# Replacements in an antibody Fv against a HigB family toxin

The target is a bacterial HigB family toxin from a type II toxin-antitoxin system.

Target sequence: MHIISWAKIRDFVDQHPTSLGSMRTWFDCLESRMYKDFNDLRTIFPSVDRVRLKSGQDRYVFNVAGNNYRIICGIHFNRGKVYIRFVLTHAEYDKGAWKHE

Starting Fv, with heavy (H:) and light (L:) chains each numbered sequentially: VH: DVQLQESGPSLVKPSQTLSLTCSVTGDSITNGYWSWIRKFPGNRLEYMGYVDHKGNINYNPSLKSRISITRDTSKNQYYLDLNSVTTEDTATYYCANLVEGYWGQGTLVTVSA VL: DIVLTQSPATLSVTPGNSVSLSCRASQSVYFFFHWYQQKSHESPRLLIKYADKLNSGIPSRFSGSGSGTDFTLSINSVETEDFGMYFCQQYGSSSWTFGGGTKLEIK

Modelled complex:
């Protein structure tokens, strides 16, 4: 899968330097192969969740470094493209602001 | 296949504006970062700027007073304007997606009286 | 601006020997770092992405290593087709930059 909006990872690592190793691992796992659907994605990311927004769009929520971080993506499986919408700490994720964007 | 193609004048007079178009096929310019790069005589590459997937603009600070990058998503094109050119702006100009490694073939622009 | 310093400026090598090219960043760029090759009269070609990932279609004799500020491009058993310019490029900050290049030439 190609990650289109990688700058979100860069900006998060700038603010959270200890996240670099785990963010790199997540990035590499996603970039290294094609995933055909959500079930295929779960074979590598077993804790990934799919959330339907009010807009009807699906968001994919990854846990990174256990529960320390969340990465929230839009995924176009047919084109192999990943759009990072948010990279959040656990606390930021629990506030729910990401659901409105 | 993603293809990028530069178009515009090959000769520009000093003090004028250099204007180039990048036409993109095979991907949307709303996907990722779409850049202008130039190569000077002597093989030095200079990043000039980009437009991103949301239309946000970034410029090389050394060019910020003279450069403008715009896009037209309906034509899948993005543009370079470089104002007040001098002979030192003579270079081969490329459009590129640097993150994906997509490059145009380049166009030589000569600035001469 | 993040300055990328490439060394050496020119590297002469006999085909079949191995070489390493260095690029140092003035600040951390994490893994947001690419290596490009440019042969005469061609557009640049992406060799290594994200510091150490071989780009599709690039021969396995090329490899990248490093993170943060120190990066290395290695070529095992240089082929005659490998001669040309090599550039490092960073996008670990809002102001993207290229290194000055290393010319790889036949000894």
């Amino acid at each position: 899968m190609h990650i289109i909006s990688w700058a979100k990872i860069r900006d998060f690592v700038d603010q959270h330097p200890t996240s670099l190793g785990s963010m790199r691992t997540w990035f590499d796992c996603l970039e290294s192969r094609m995933y055909k659907d959500f079930n295929d994605l779960r074979t590598i990311f077993p804790s990934v969740d799919r959330v339907r927004l009010k807009s009807g769009q699906d968001r994919y929520v990854f846990n990174v470094a256990g529960n320390n971080y969340r990465i929230i993506c839009g995924i176009h499986f047919n084109r192999g493209k990943v759009y990072i919408r948010f990279v959040l700490t656990h606390a930021e994720y629990d506030k729910g602001a990401w659901k409105h964007e | 296949d993603v293809q990028l193609q530069e178009s515009g004048p090959s000769l520009v007079k000093p003090s004028q504006t250099l204007s180039l178009t990048c036409s993109v096929t095979g991907d949307s310019i709303t996907n990722g970062y779409w850049s202008w790069i130039r190569k000077f005589p002597g093989n030095r590459l200079e990043y000039m700027g980009y437009v991103d997937h949301k239309g946000n603009i970034n410029y090389n600070p050394s060019l910020k007073s003279r450069i403008s990058i715009t896009r037209d998503t309906s034509k899948n094109q993005y543009y370079l304007d470089l104002n007040s050119v001098t002979t030192e702006d003579t270079a081969t100009y490329y459009c590129a997606n640097l993150v994906e490694g997509y490059w145009g073939q380049g166009t030589l622009v000569t600035v001469s009286a | 601006d993040i300055v990328l310093t490439q060394s050496p400026a020119t590297l002469s090598v006999t085909p079949g020997n191995s070489v390493s090219l260095s690029c140092r960043a003035s600040q951390s760029v994490y893994f947001f770092f690419h290596w490009y090759q440019q042969k005469s009269h061609e557009s640049p070609r992406l060799l290594i992405k994200y510091a150490d990932k071989l780009n599709s279609g690039i021969p396995s004799r090329f490899s990248g290593s490093g993170s943060g500020t120190d990066f290395t491009l290695s070529i095992n058993s240089v082929e005659t087709e490998d001669f040309g310019m090599y550039f490092c490029q960073q996008y670990g900050s809002s102001s993207w930059t290229f290194g000055g290049g290393t010319k790889l030439e036949i000894k």

All structures and binding changes here are computed predictions, and none is confirmed by measurement.

## 1. L:Phe31Leu

Introduced into the starting design, L:Phe31Leu produces a large predicted loss in binding. The CDR-L1 phenylalanine rests against helical target residues Leu20, Arg24 and Phe27. The leucine variant cannot be placed reliably, but this patch may need a broad aromatic ring.

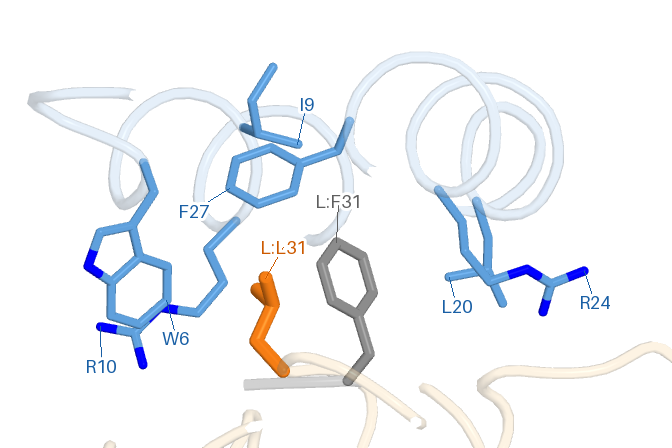
L:Phe31Leu near target Leu20, Arg24 and Phe27, with the old side chain gray, the new one orange and target residues blue. In every panel, a dashed line is a polar contact in that particular model; the description keeps to bonds found in a majority of the models.

## 2. L:Tyr30Trp

It would seem that L:Tyr30Trp leaves predicted affinity lower. In CDR-L1, the tyrosine lies against target Val13 and Leu20 and hydrogen-bonds to Asp14. Tryptophan is bulkier and lacks the hydroxyl, either of which could matter, though the variant's binding geometry is uncertain.

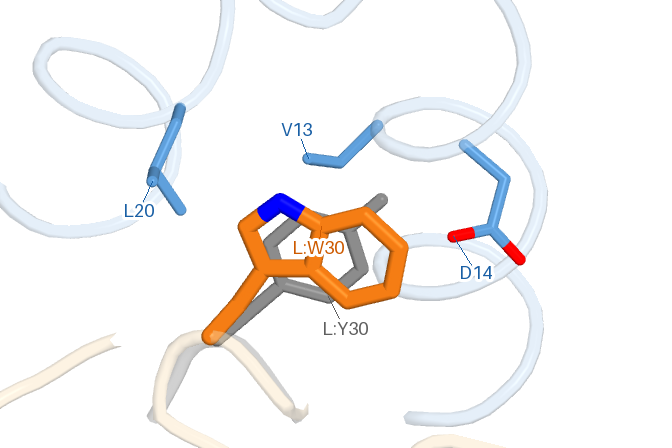
L:Tyr30Trp overlaid on the earlier pose, beside target Val13, Asp14 and Leu20.

## 3. H:His53Tyr

The H:His53Tyr variant is predicted to engage the target more strongly than the working design. Histidine in CDR-H2 only grazes target Ser5, whereas tyrosine fits against Ile4, Ser5 and Tyr83. The larger ring probably covers more of this partly nonpolar surface. This variant becomes the working design.

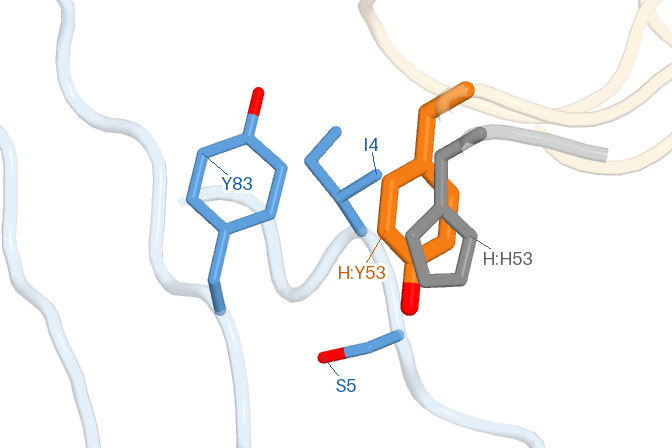
H:His53Tyr with target Ile4, Ser5 and Tyr83.

## 4. H:Glu100Arg

Added to the working design, H:Glu100Arg produces a large computed loss in binding. The CDR-H3 glutamate only brushes target His2, and the arginine variant yields no dependable model of the complex. Reversing the charge may be responsible, but so light a contact explains little.

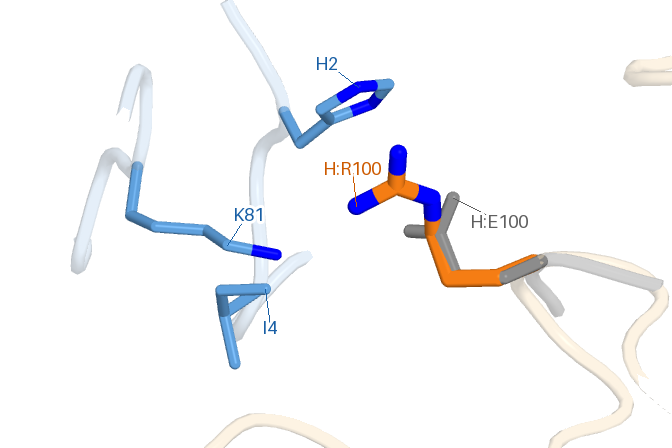
H:Glu100Arg overlaid on the earlier pose, near target His2, Ile4 and Lys81.

## 5. H:Val99Phe

H:Val99Phe appears to leave modelled affinity much lower. Both side chains at this CDR-H3 position contact target Trp6, but with phenylalanine the binder changes position, and H:Glu100 gains a hydrogen bond to target His2. The ring may not fit easily where valine sits.

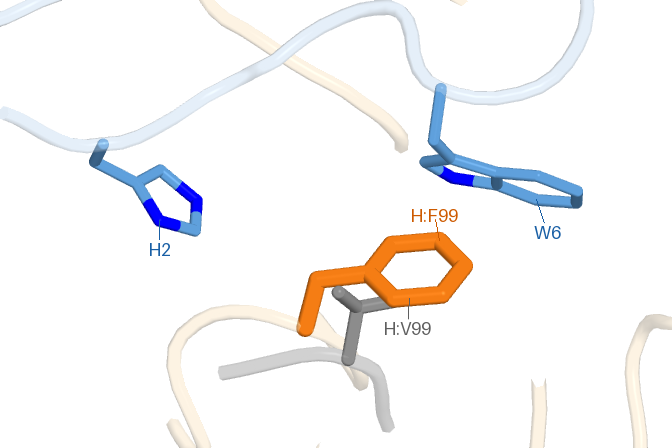
H:Val99Phe with target His2 and Trp6.

## 6. L:Ala51Glu

The L:Ala51Glu variant is expected to bind less strongly than the working design. Alanine in CDR-L2 has no consistent target contact, while glutamate forms a salt bridge with target Arg24. Since L:Asp52 already pairs with that arginine in the working design, another acid may add more desolvation cost and repulsion than attraction.

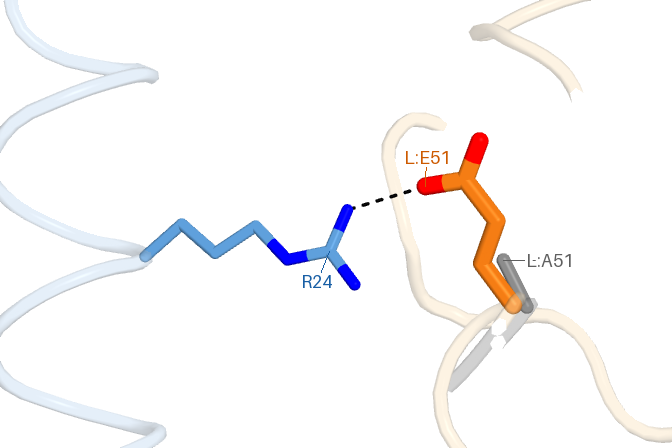
L:Ala51Glu with target Arg24.

## 7. H:Asn31Ser

Introduced into the working design, H:Asn31Ser produces a large predicted gain in binding. Asparagine in CDR-H1 hydrogen-bonds to target Tyr83, whereas serine bonds to and nestles against Lys81. H:Glu100 also gains a hydrogen bond and close contact with target His2, and L:Tyr50 reaches target Glu31. The smaller side chain may let the whole Fv seat better. The replacement is carried forward alongside H:His53Tyr.

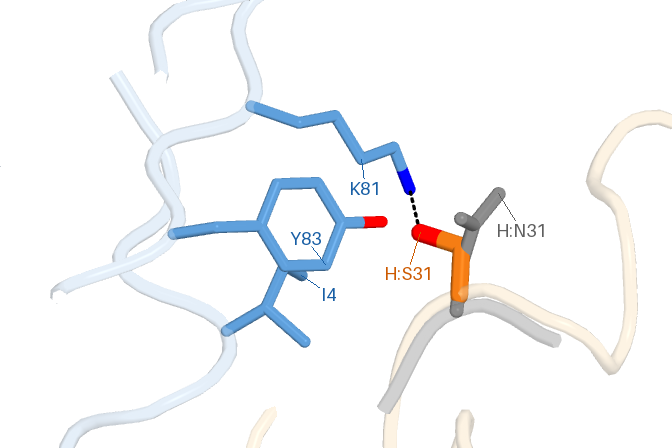
H:Asn31Ser with target Ile4, Lys81 and Tyr83.

## 8. H:Tyr33Leu

It would seem that H:Tyr33Leu lowers predicted affinity. The CDR-H1 tyrosine leans on target Trp6, while leucine only skims Ile4 and Trp6. H:Asp27 gains a salt bridge to target Arg79, and H:Ser31 gains backbone hydrogen bonds to target Lys81 and Tyr83. These apparently cannot offset losing the ring and the bond from H:Glu100 to target His2.

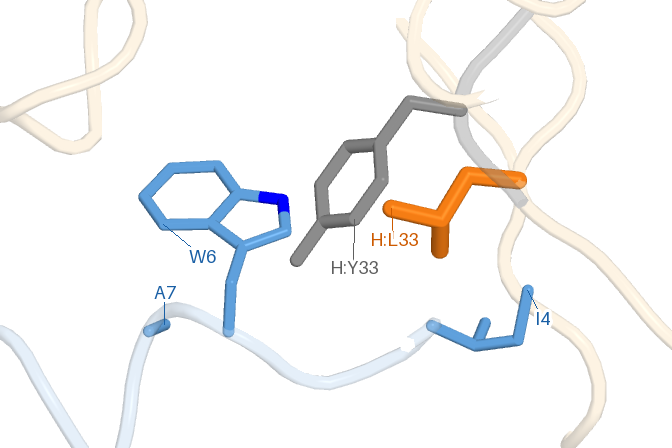
H:Tyr33Leu with target Ile4, Trp6 and Ala7.

## 9. H:Tyr33Ser

The H:Tyr33Ser variant engages the target far less strongly than the working design in the prediction. Serine keeps no stable target contact, the binder moves, and H:Glu100 lets go of target His2. A hydroxyl alone seems a poor substitute for a ring against target Trp6.

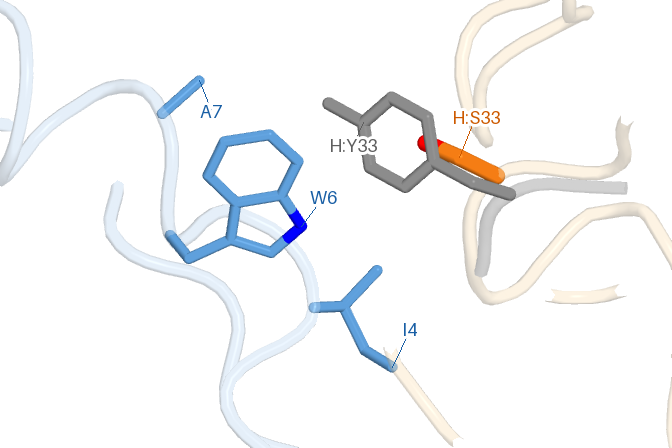
H:Tyr33Ser with target Ile4, Trp6 and Ala7.

## 10. L:Phe32Leu

Placed in the working design, L:Phe32Leu brings a large computed loss in binding. Phenylalanine in CDR-L1 spans target Trp6, Ile9 and Arg10, and leucine misses Ile9. Elsewhere, H:Ser31 loses its hydrogen bond to target Lys81, and H:Lys54 nears the similarly charged target Arg85. Underfilling this spot may unsettle the wider interface.

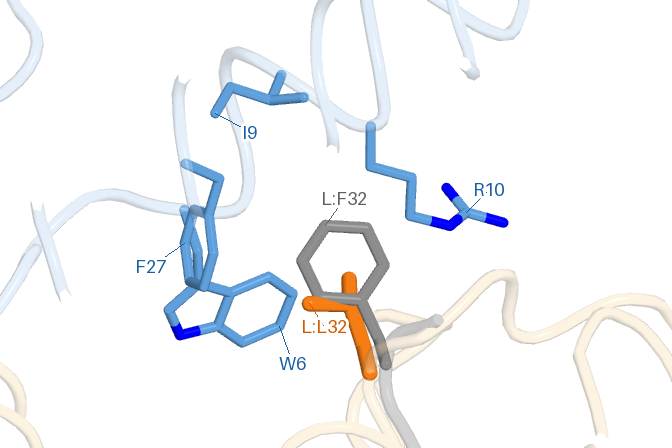
L:Phe32Leu with target Trp6, Ile9, Arg10 and Phe27.

## 11. L:Tyr50Asp

L:Tyr50Asp appears to leave modelled affinity lower. This CDR-L2 position keeps its backbone hydrogen bond to target Arg24 but loses the ring's contact with Phe27 and Glu31. Contacts with target Ser5, Ile9 and Arg10 also lapse, and H:Glu100 approaches target Glu31, another acid. A short, charged side chain probably suits this surface poorly.

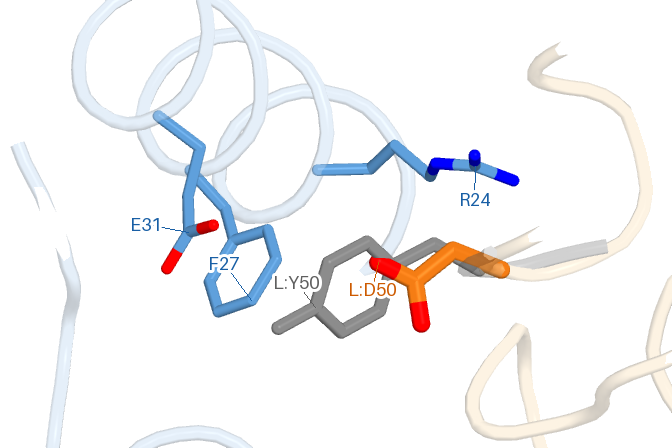
L:Tyr50Asp with target Arg24, Phe27 and Glu31.

## 12. H:Tyr53Thr

The H:Tyr53Thr variant is predicted to bind much less strongly than the working design. Threonine just reaches target Ile4, where tyrosine covers Ile4, Ser5 and Tyr83, and H:Ser31 sits less snugly against target Lys81. Together with the histidine result, this suggests the position rewards a large ring.

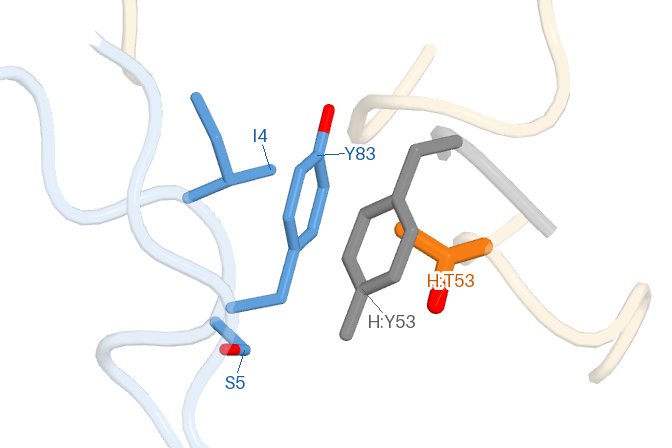
H:Tyr53Thr with target Ile4, Ser5 and Tyr83.

## 13. L:Tyr91Ser

Introduced into the working design, L:Tyr91Ser produces a predicted loss in binding. Like tyrosine, serine in CDR-L3 touches target Trp6 and keeps a backbone hydrogen bond to Arg10, so local contacts do not explain the result. The effect may be indirect, as H:Ser31 loosens against target Lys81 and L:Tyr50 leaves target Glu31.

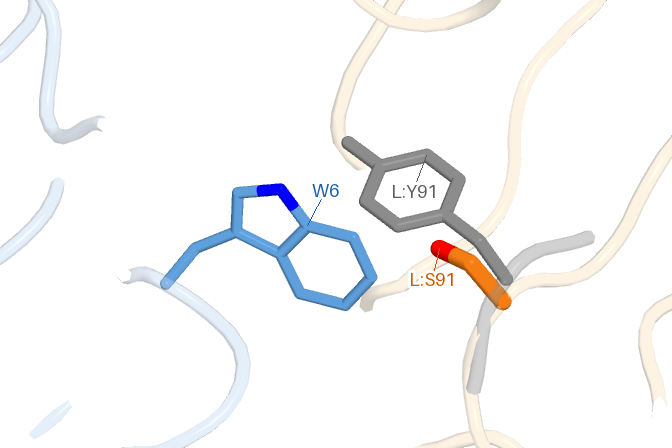
L:Tyr91Ser with target Trp6.

## 14. H:Val99Tyr

It would seem that H:Val99Tyr leaves computed affinity lower. Tyrosine retains contact with target Trp6, reaches His2 and hydrogen-bonds to the Ile3 backbone. L:Tyr50 gains a hydrogen bond to target Glu31, but L:Tyr30 draws away from target Arg10 and L:Lys53 loosens against target Asp28. Bulk again seems costly, with the new bonds perhaps softening the loss relative to phenylalanine.

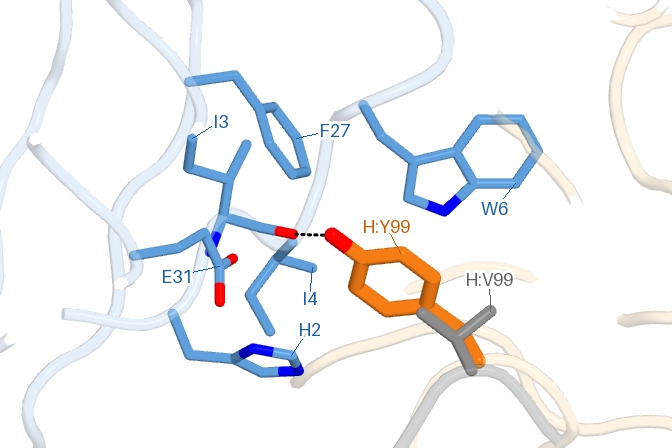
H:Val99Tyr with target His2, Ile3, Trp6 and Glu31.

## 15. H:Val99Gly

The H:Val99Gly variant is expected to engage the target far less strongly than the working design. Glycine gives up the contact with target Trp6, while L:Tyr30 and L:Tyr50 lose target Arg10 and Glu31, respectively. With both aromatics also faring worse, a compact hydrophobic side chain looks the best fit.

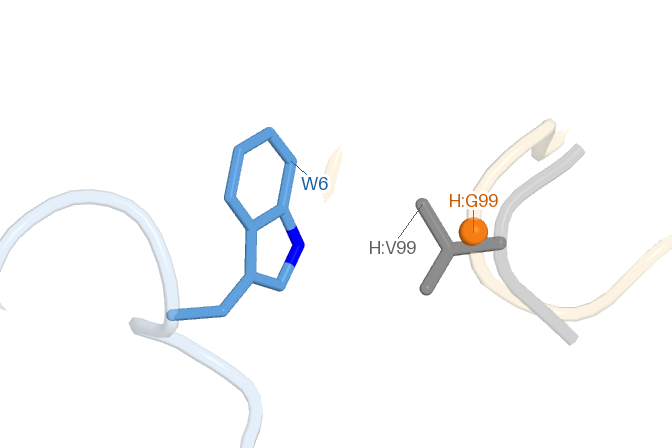
H:Val99Gly with target Trp6.

## 16. H:Tyr33Val

Added to the working design, H:Tyr33Val produces a modelled loss in binding. Valine misses target Trp6 and only grazes Ile4. As with leucine, H:Ser31 gains backbone hydrogen bonds, while H:Glu100 loses its bond to target His2, here contacting target Ile4. Aliphatic side chains seem better tolerated than serine, but neither matches tyrosine.

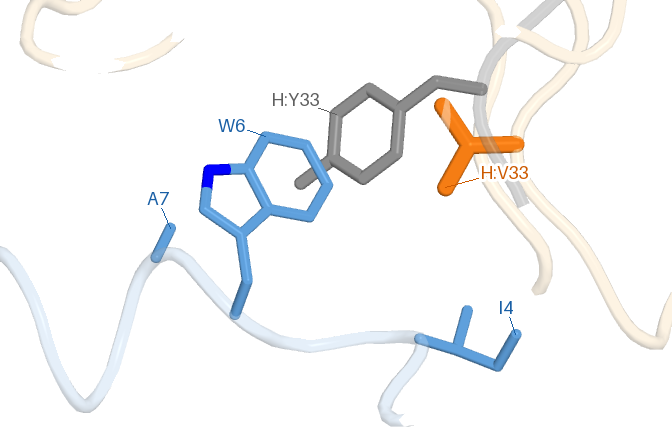
H:Tyr33Val with target Ile4, Trp6 and Ala7.

## 17. L:Asp52Glu

L:Asp52Glu appears to lower predicted affinity. Aspartate in CDR-L2 forms a salt bridge with target Arg24, whereas glutamate pairs with Arg10 in a rearranged complex. L:Lys53 escapes the positive charge of target Arg24 but loses its salt bridge to target Asp28. The charge is unchanged, so side-chain length probably matters.

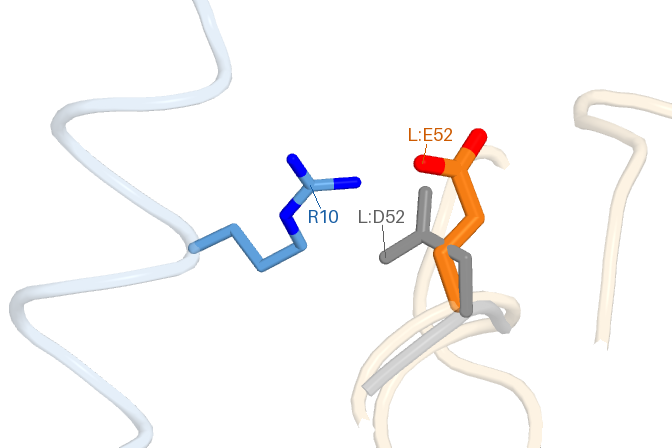
L:Asp52Glu with target Arg10, the old binder overlaid on the new pose.

## The resulting design

The best design carries H:His53Tyr and H:Asn31Ser. It has a confidently modelled interface and is predicted to bind much more strongly than the starting Fv.

Final sequence: VH: DVQLQESGPSLVKPSQTLSLTCSVTGDSITSGYWSWIRKFPGNRLEYMGYVDYKGNINYNPSLKSRISITRDTSKNQYYLDLNSVTTEDTATYYCANLVEGYWGQGTLVTVSA VL: DIVLTQSPATLSVTPGNSVSLSCRASQSVYFFFHWYQQKSHESPRLLIKYADKLNSGIPSRFSGSGSGTDFTLSINSVETEDFGMYFCQQYGSSSWTFGGGTKLEIK

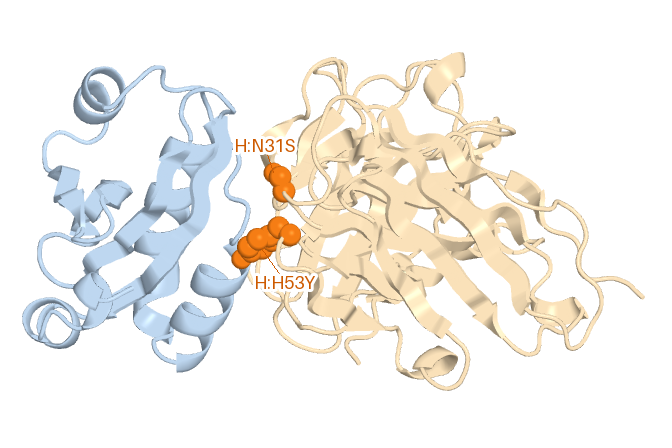
The final complex, with the target pale blue, the binder pale orange and the side chains of H:Ser31 and H:Tyr53 as orange spheres.

## What this target wants from a binder

The predictions favor surrounding target Trp6 with aromatics at H:33, L:32 and L:91, plus a compact valine at H:99. L:Trp96 also contacts it but is not varied. Along the target's helices, they favor L:Tyr30 at Val13 and Asp14, L:Phe31 at Leu20, Arg24 and Phe27, and L:Tyr50 at Phe27 and Glu31. The gains come from a large ring at H:53, covering target Ile4, Ser5 and Tyr83, and a small polar serine at H:31, beside target Lys81.

Among charged residues, the predictions favor keeping the short L:Asp52 opposite target Arg24 and H:Glu100 beside target His2. Salt bridges from H:Asp27 to target Lys81 and from L:Lys53 to target Asp28 remain in the final model, though neither is tested directly.

They disfavor shrinking the interface aromatics, enlarging L:30 to tryptophan, putting a ring or glycine at H:99, placing arginine at H:100, and adding acids at L:50 or L:51. A new salt bridge or hydrogen bond does not by itself improve predicted binding, and several replacements that add one also disturb contacts elsewhere.